Shaping a nanobody against a bacterial nucleotidyltransferase

The target is a bacterial protein predicted to be a nucleotidyltransferase. Its binding site is made mostly of helices and loops, with a hydrophobic patch bordered by acidic side chains.

Target sequence: MEIIDQIISVLEGVEGLKLAIIYGSAVTGTMRGDSDVDIAVLFNHVLDAEQKIELSRLLAQTLRRDVDLVDLAELSGTILKQILCKGRVVIKKDLQALANLYKRMIYNQTDMMPYVIRTLEQRQQRFING

Starting nanobody sequence: QVQLQESGGGLVQAGGSLRLSCAASGRLFLIVAIGWFRQAPGKEREFVATVLKANGETVYADFVKGRFTLSRDNAKNMVYLQMNSLKPEDTAVYYCGAKHMLPGLRIAERYDYWGQGTQVTVSS

Residues are numbered sequentially along each chain, not by an antibody scheme. The structures, and whether each change strengthens or weakens binding, come from computation and have not been checked by experiment.

At the start, the nanobody's CDR1 loop covers the hydrophobic patch. Its Phe29 lies against target Phe43, His45, Leu47, Gln51 and Leu55, its Leu30 meets target Val14, Glu54 and Leu55, and its Arg27 forms salt bridges with target Asp48, Glu50 and Glu54. Binder Lys53 in CDR2 and Arg72 in the framework pair with target Glu15, while CDR3 reaches target Val10 and Leu58. Each step modifies the best design so far, called the working design.

Step 1 changes Met101 to Val in CDR3 and is predicted to be helpful. Methionine touches target Val10, Gly13, Val14 and Leu58, whereas valine keeps only Val10. Binder Val32 now meets target Gly13, while the salt bridges from binder Arg27 to target Asp48 and from binder Arg72 to target Glu15 disappear. The shorter side chain may let the loops settle differently, though the contacts give no clear reason for the gain. Val101 enters the working design.

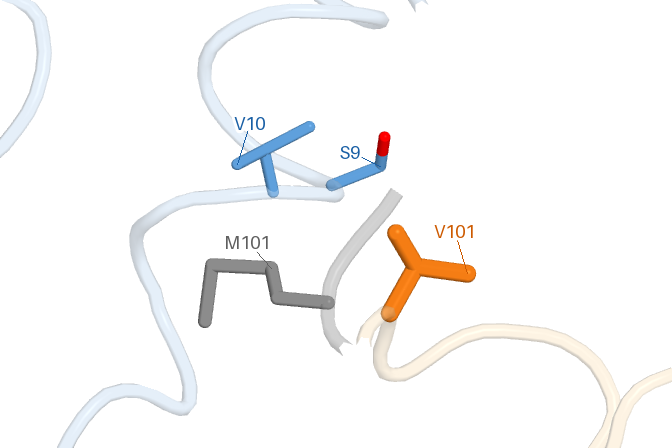
Met101 to Val, with the old binder laid onto the new pose, the old side chain gray, the new one orange, and target Ser9 and Val10 blue. Here and below, any dashes link polar atoms that lie close in one sampled model; the text counts only contacts that most of the models share.

Step 2, Leu30 to Arg in CDR1, is predicted to be very harmful. Leucine sits among target Val14, Glu54, Leu55 and Leu58, and with arginine the nanobody cannot be placed reliably. Burying a charge in this largely nonpolar spot is probably costly, even with a glutamate nearby. Leu30 stays.

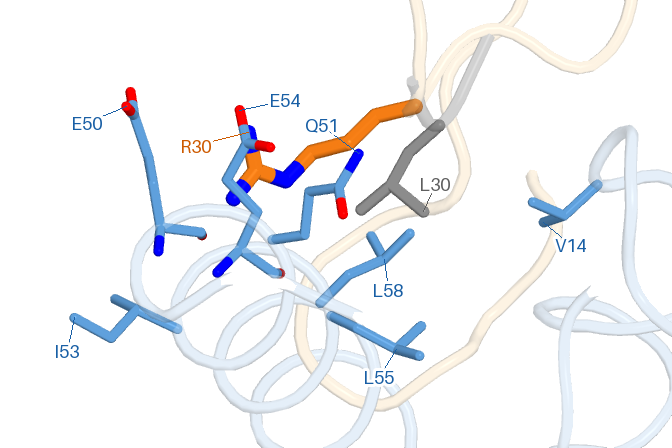
Leu30 to Arg, laid onto the earlier design's pose, near target Val14, Glu54, Leu55 and Leu58.

In step 3, changing Thr58 to Ile in CDR2 is predicted to be harmless, leaving binding about the same. Neither side chain makes lasting contact with the target. The salt bridge from binder Arg72 to target Glu15 returns without evident benefit, and the substitution is not kept.

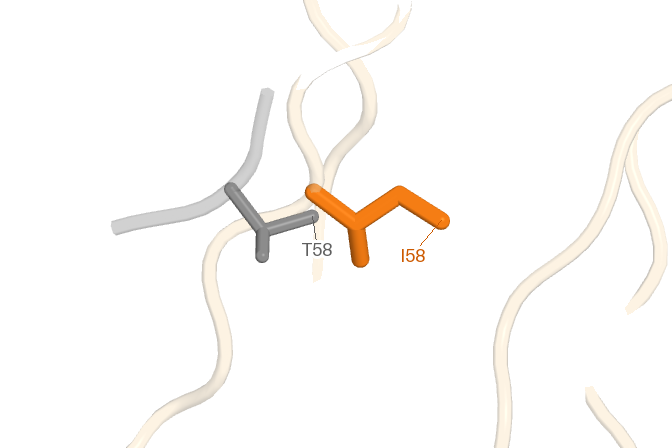
Binder Thr58 to Ile, with no target residue close enough to draw.

Step 4 combines Arg27 to Lys, Phe29 to Leu and Leu30 to Ile, all in CDR1, and the predicted effect is very harmful. Lysine preserves the salt bridges to target Glu50 and Glu54. Binder Leu29 keeps target Phe43 and Gln51 but trades Leu47 for Val14, and binder Ile30 loses target Val14. Each substitution conserves chemical character, so shape may be what matters, but no single one can be blamed. All are discarded.

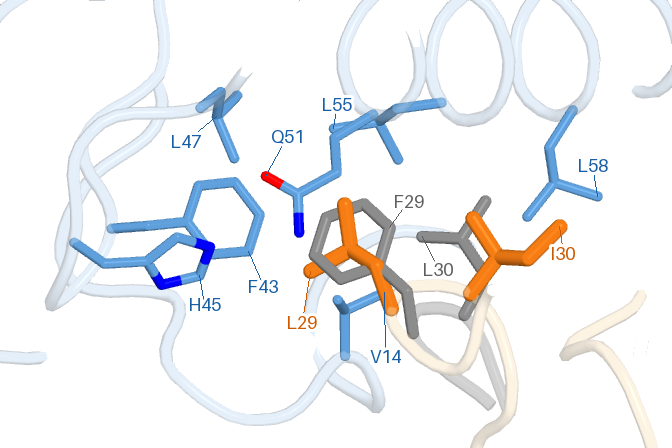
Phe29 to Leu and Leu30 to Ile, with target Val14, Phe43, Leu47, Gln51, Leu55 and Leu58.

Step 5 pairs Lys53 to Arg in CDR2 with Ile107 to Arg in CDR3, a combination predicted to be harmless but no improvement. Arginine pairs with target Glu15 as lysine does, so either positive group seems to serve. Binder position 107 has no steady partner on the target before or after. The working design is unchanged.

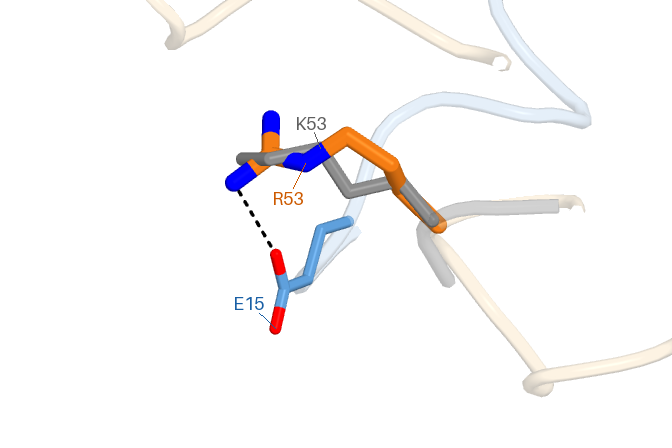
Lys53 to Arg beside target Glu15.

Step 6 takes Lys53 to Arg together with His100 to Tyr and Val101 to Gly in CDR3, and the set is predicted to be helpful. Tyrosine rests on target Leu58 as histidine does, and its larger ring may cover that leucine better. Glycine gives up valine's packing on target Val10 and only grazes Ser9 and Val10, while the salt bridge from binder position 53 to target Glu15 fades to a light touch. The contacts do not readily explain the gain, and the credit cannot be divided. All three substitutions are carried forward.

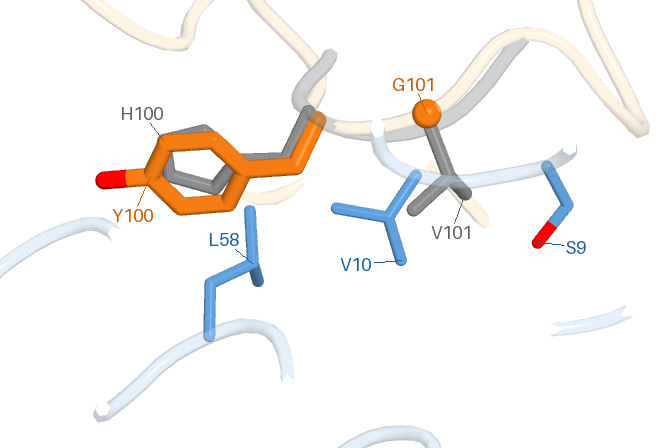
His100 to Tyr and Val101 to Gly, with target Ser9, Val10 and Leu58.

For step 7, Phe29 to Asp, the predicted result is very harmful. The ring lies against target Phe43, Leu47 and Gln51, and with aspartate no dependable bound arrangement emerges. A small charged group is probably a poor replacement for that nonpolar surface, especially near the target's glutamates. Phe29 is retained.

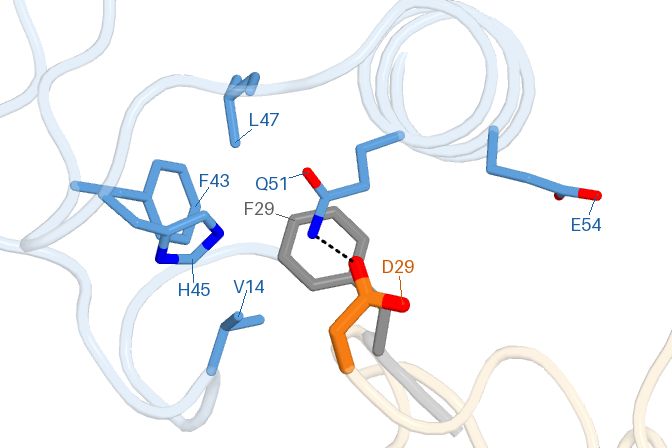
Phe29 to Asp, with target Phe43, His45, Leu47, Gln51 and Glu54.

Step 8 changes Phe29 to Ile and is predicted to be very harmful. Where phenylalanine fits against target Phe43, Leu47 and Gln51, isoleucine leaves the nanobody's placement uncertain. Hydrophobicity alone seems insufficient, and the site may need the reach and flat face of an aromatic ring. The working design keeps phenylalanine.

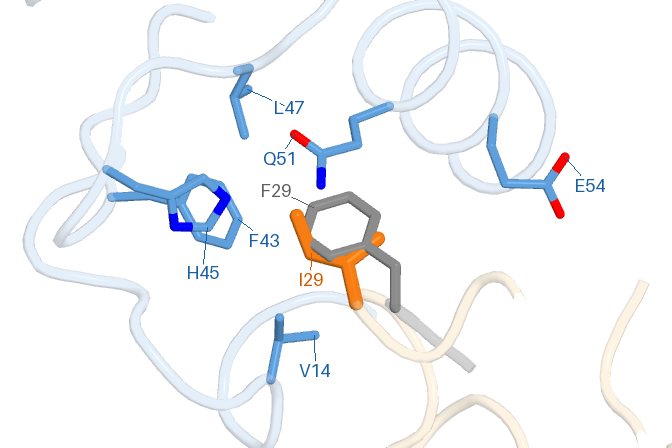
Phe29 to Ile among target Val14, Phe43, His45, Leu47 and Gln51.

In step 9, Leu30 to Asn in CDR1 and Ala54 to Ser in CDR2 are together predicted to be very harmful. No trustworthy complex is found, so the new contacts are unknown. Leucine is nestled against target Val14, Glu54, Leu55 and Leu58, whereas alanine only brushes target Gly13 and Glu15. That makes the polar asparagine the likelier cause, though it is not tested alone. Both are dropped.

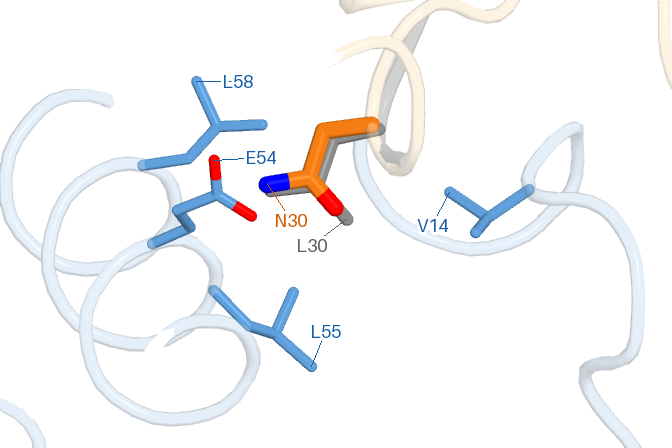
Leu30 to Asn, laid onto the earlier design's pose, with target Val14, Glu54, Leu55 and Leu58.

Step 10 brings Thr58 to Ile in CDR2 and Gly104 to Asp in CDR3, and the pair is predicted to be helpful. Neither position holds a contact with the target before or after, so the interface offers no direct explanation. The neutral result for isoleucine in step 3 hints that aspartate matters, perhaps by restricting the loop's shape, but that comparison rests on an earlier design. Both join the working design.

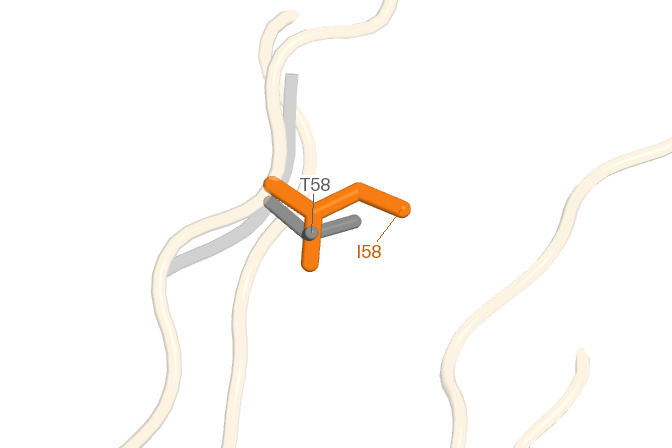
Binder Thr58 to Ile, with no target residue near enough to be shown.

Step 11, Phe29 to Glu in CDR1 with Leu102 to Asp in CDR3, is predicted to be very harmful. Beforehand, phenylalanine covers target Phe43, Leu47 and Gln51, while leucine lies on target Glu12 and Gly13 and forms a backbone-to-backbone hydrogen bond with target Ser9. Afterwards, the nanobody has no well-defined position. Lost packing and repulsion from the acidic surface could both contribute, and neither substitution is kept.

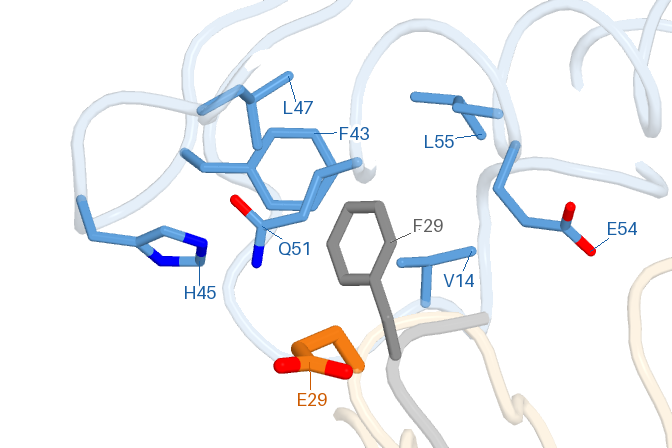
Phe29 to Glu, with target Phe43, Leu47, Gln51, Glu54 and Leu55.

Step 12 changes Leu30 to Ile and Val32 to Gln in CDR1, with a very harmful predicted effect. Both original side chains touch target Val14, with leucine also reaching target Glu54, Leu55 and Leu58, and valine reaching Gly13. The variant cannot be seated with confidence. Isoleucine branches closer to the backbone and glutamine is longer and more polar than valine, so either could spoil the fit. The working design stands.

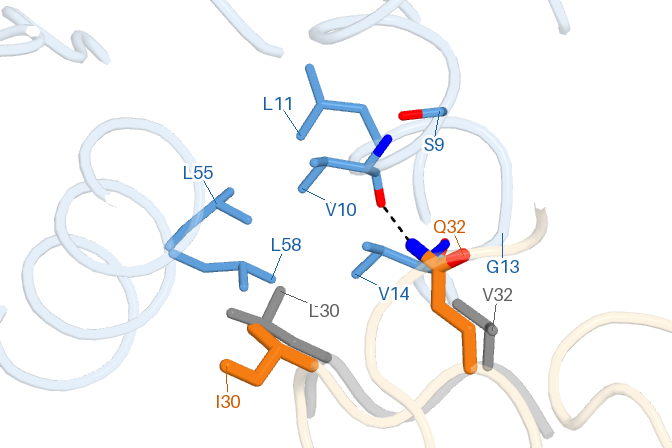
Leu30 to Ile and Val32 to Gln, with target Val10, Gly13, Val14, Leu55 and Leu58.

In step 13, Leu30 to Val in CDR1 and Pro103 to Phe in CDR3 are predicted to be very harmful. Valine still touches target Glu54, Leu55 and Leu58 but misses Val14, while binder Phe29 picks up target Val14 and Leu55. The new phenylalanine lies on target Ser9 as proline does. The loss may reflect valine's shorter reach, the removal of proline's rigidity, or both. The pair is set aside.

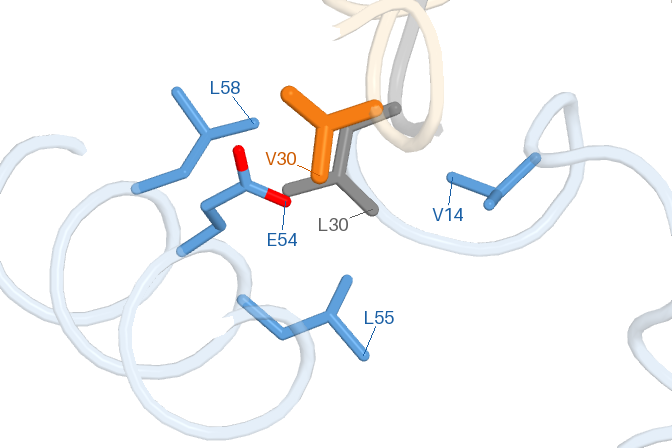
Leu30 to Val, with target Val14, Glu54, Leu55 and Leu58.

Step 14, Gly101 to Arg in CDR3, is predicted to be helpful. Glycine hardly reaches target Ser9 and Val10, but arginine packs against them and forms a hydrogen bond to target Thr62. Binder Phe29 also gains target Val14, and binder Ala54 settles on target Gly13. Since valine improves on the longer methionine in step 1, size alone is an unlikely explanation, and the benefit may lie in a polar tip that finds a partner. Arg101 is kept.

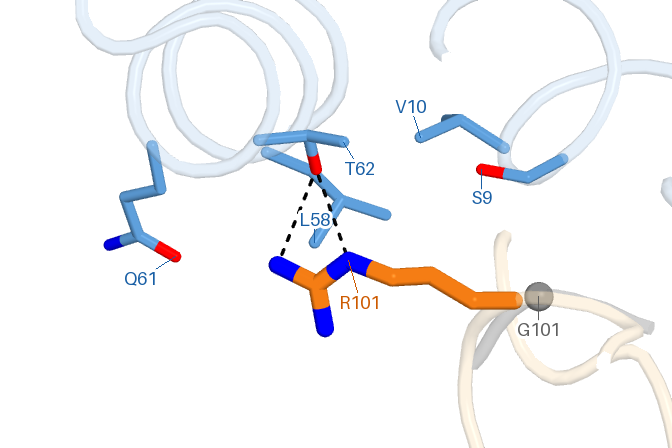
Gly101 to Arg, with target Ser9, Val10, Leu58, Gln61 and Thr62.

Step 15 combines Arg27 to Ile, Leu30 to Phe and Leu102 to Met, and is predicted to be very harmful. Isoleucine touches target Glu50 and Glu54 but cannot form arginine's salt bridges. Phenylalanine keeps only target Leu58, losing Val14, Glu54 and Leu55, and binder Arg101 loses its hydrogen bond to target Thr62. Methionine preserves the contacts of binder Leu102, so suspicion falls on the CDR1 substitutions, although neither is isolated. None is adopted.

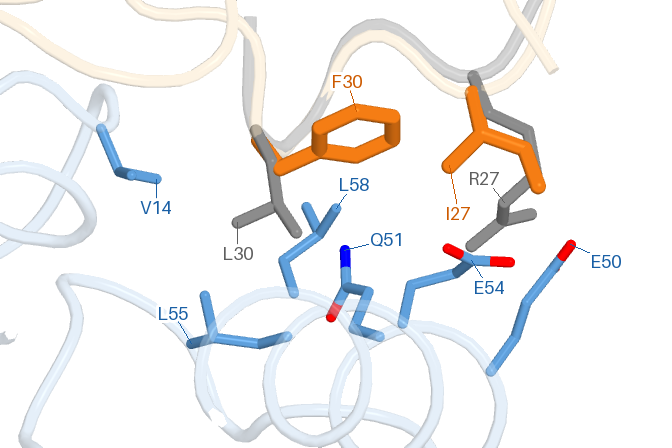
Arg27 to Ile and Leu30 to Phe, with target Val14, Glu50, Glu54, Leu55 and Leu58.

The best design overall comes from step 14. It differs from the start by Lys53 to Arg, Thr58 to Ile, His100 to Tyr, Met101 to Arg and Gly104 to Asp, and is predicted to bind far better, with a confidently modelled interface.

Final nanobody sequence: QVQLQESGGGLVQAGGSLRLSCAASGRLFLIVAIGWFRQAPGKEREFVATVLRANGEIVYADFVKGRFTLSRDNAKNMVYLQMNSLKPEDTAVYYCGAKYRLPDLRIAERYDYWGQGTQVTVSS

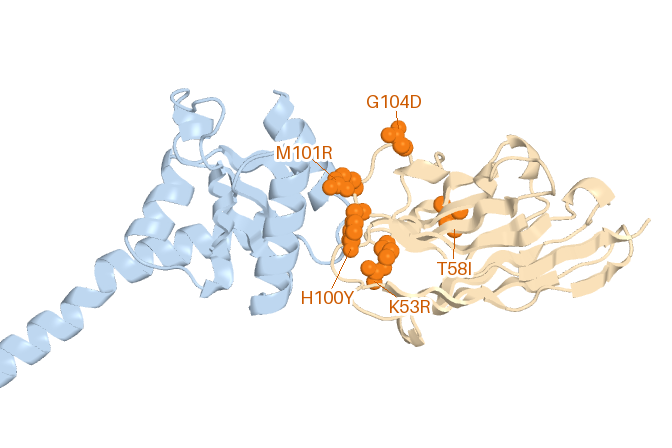
The whole final complex, with the target pale blue, the binder pale orange and the side chains that differ from the start as orange spheres.

Against this target, the predictions favor a closely fitted hydrophobic center in CDR1: an aromatic Phe29 against target Phe43 and Leu47, Leu30 spanning target Val14, Leu55 and Leu58, and a small nonpolar Val32 over target Gly13 and Val14. Positive side chains meet the acidic rim, with binder Arg27 at target Glu50 and Glu54, and arginine or lysine at binder position 53 by target Glu15.

In CDR3, the favored design sets Tyr100 on target Leu58, extends Arg101 across target Ser9 and Val10 to Thr62, and holds Leu102 and Pro103 beside target Ser9. Binder Ile58 and Asp104 are favored as a pair, for reasons the contacts do not reveal. Above all, the predictions argue against disturbing binder Phe29 and Leu30, since every variant that replaces either, alone or alongside other substitutions, fares far worse, whether the newcomer is charged, polar or a differently shaped hydrophobic residue.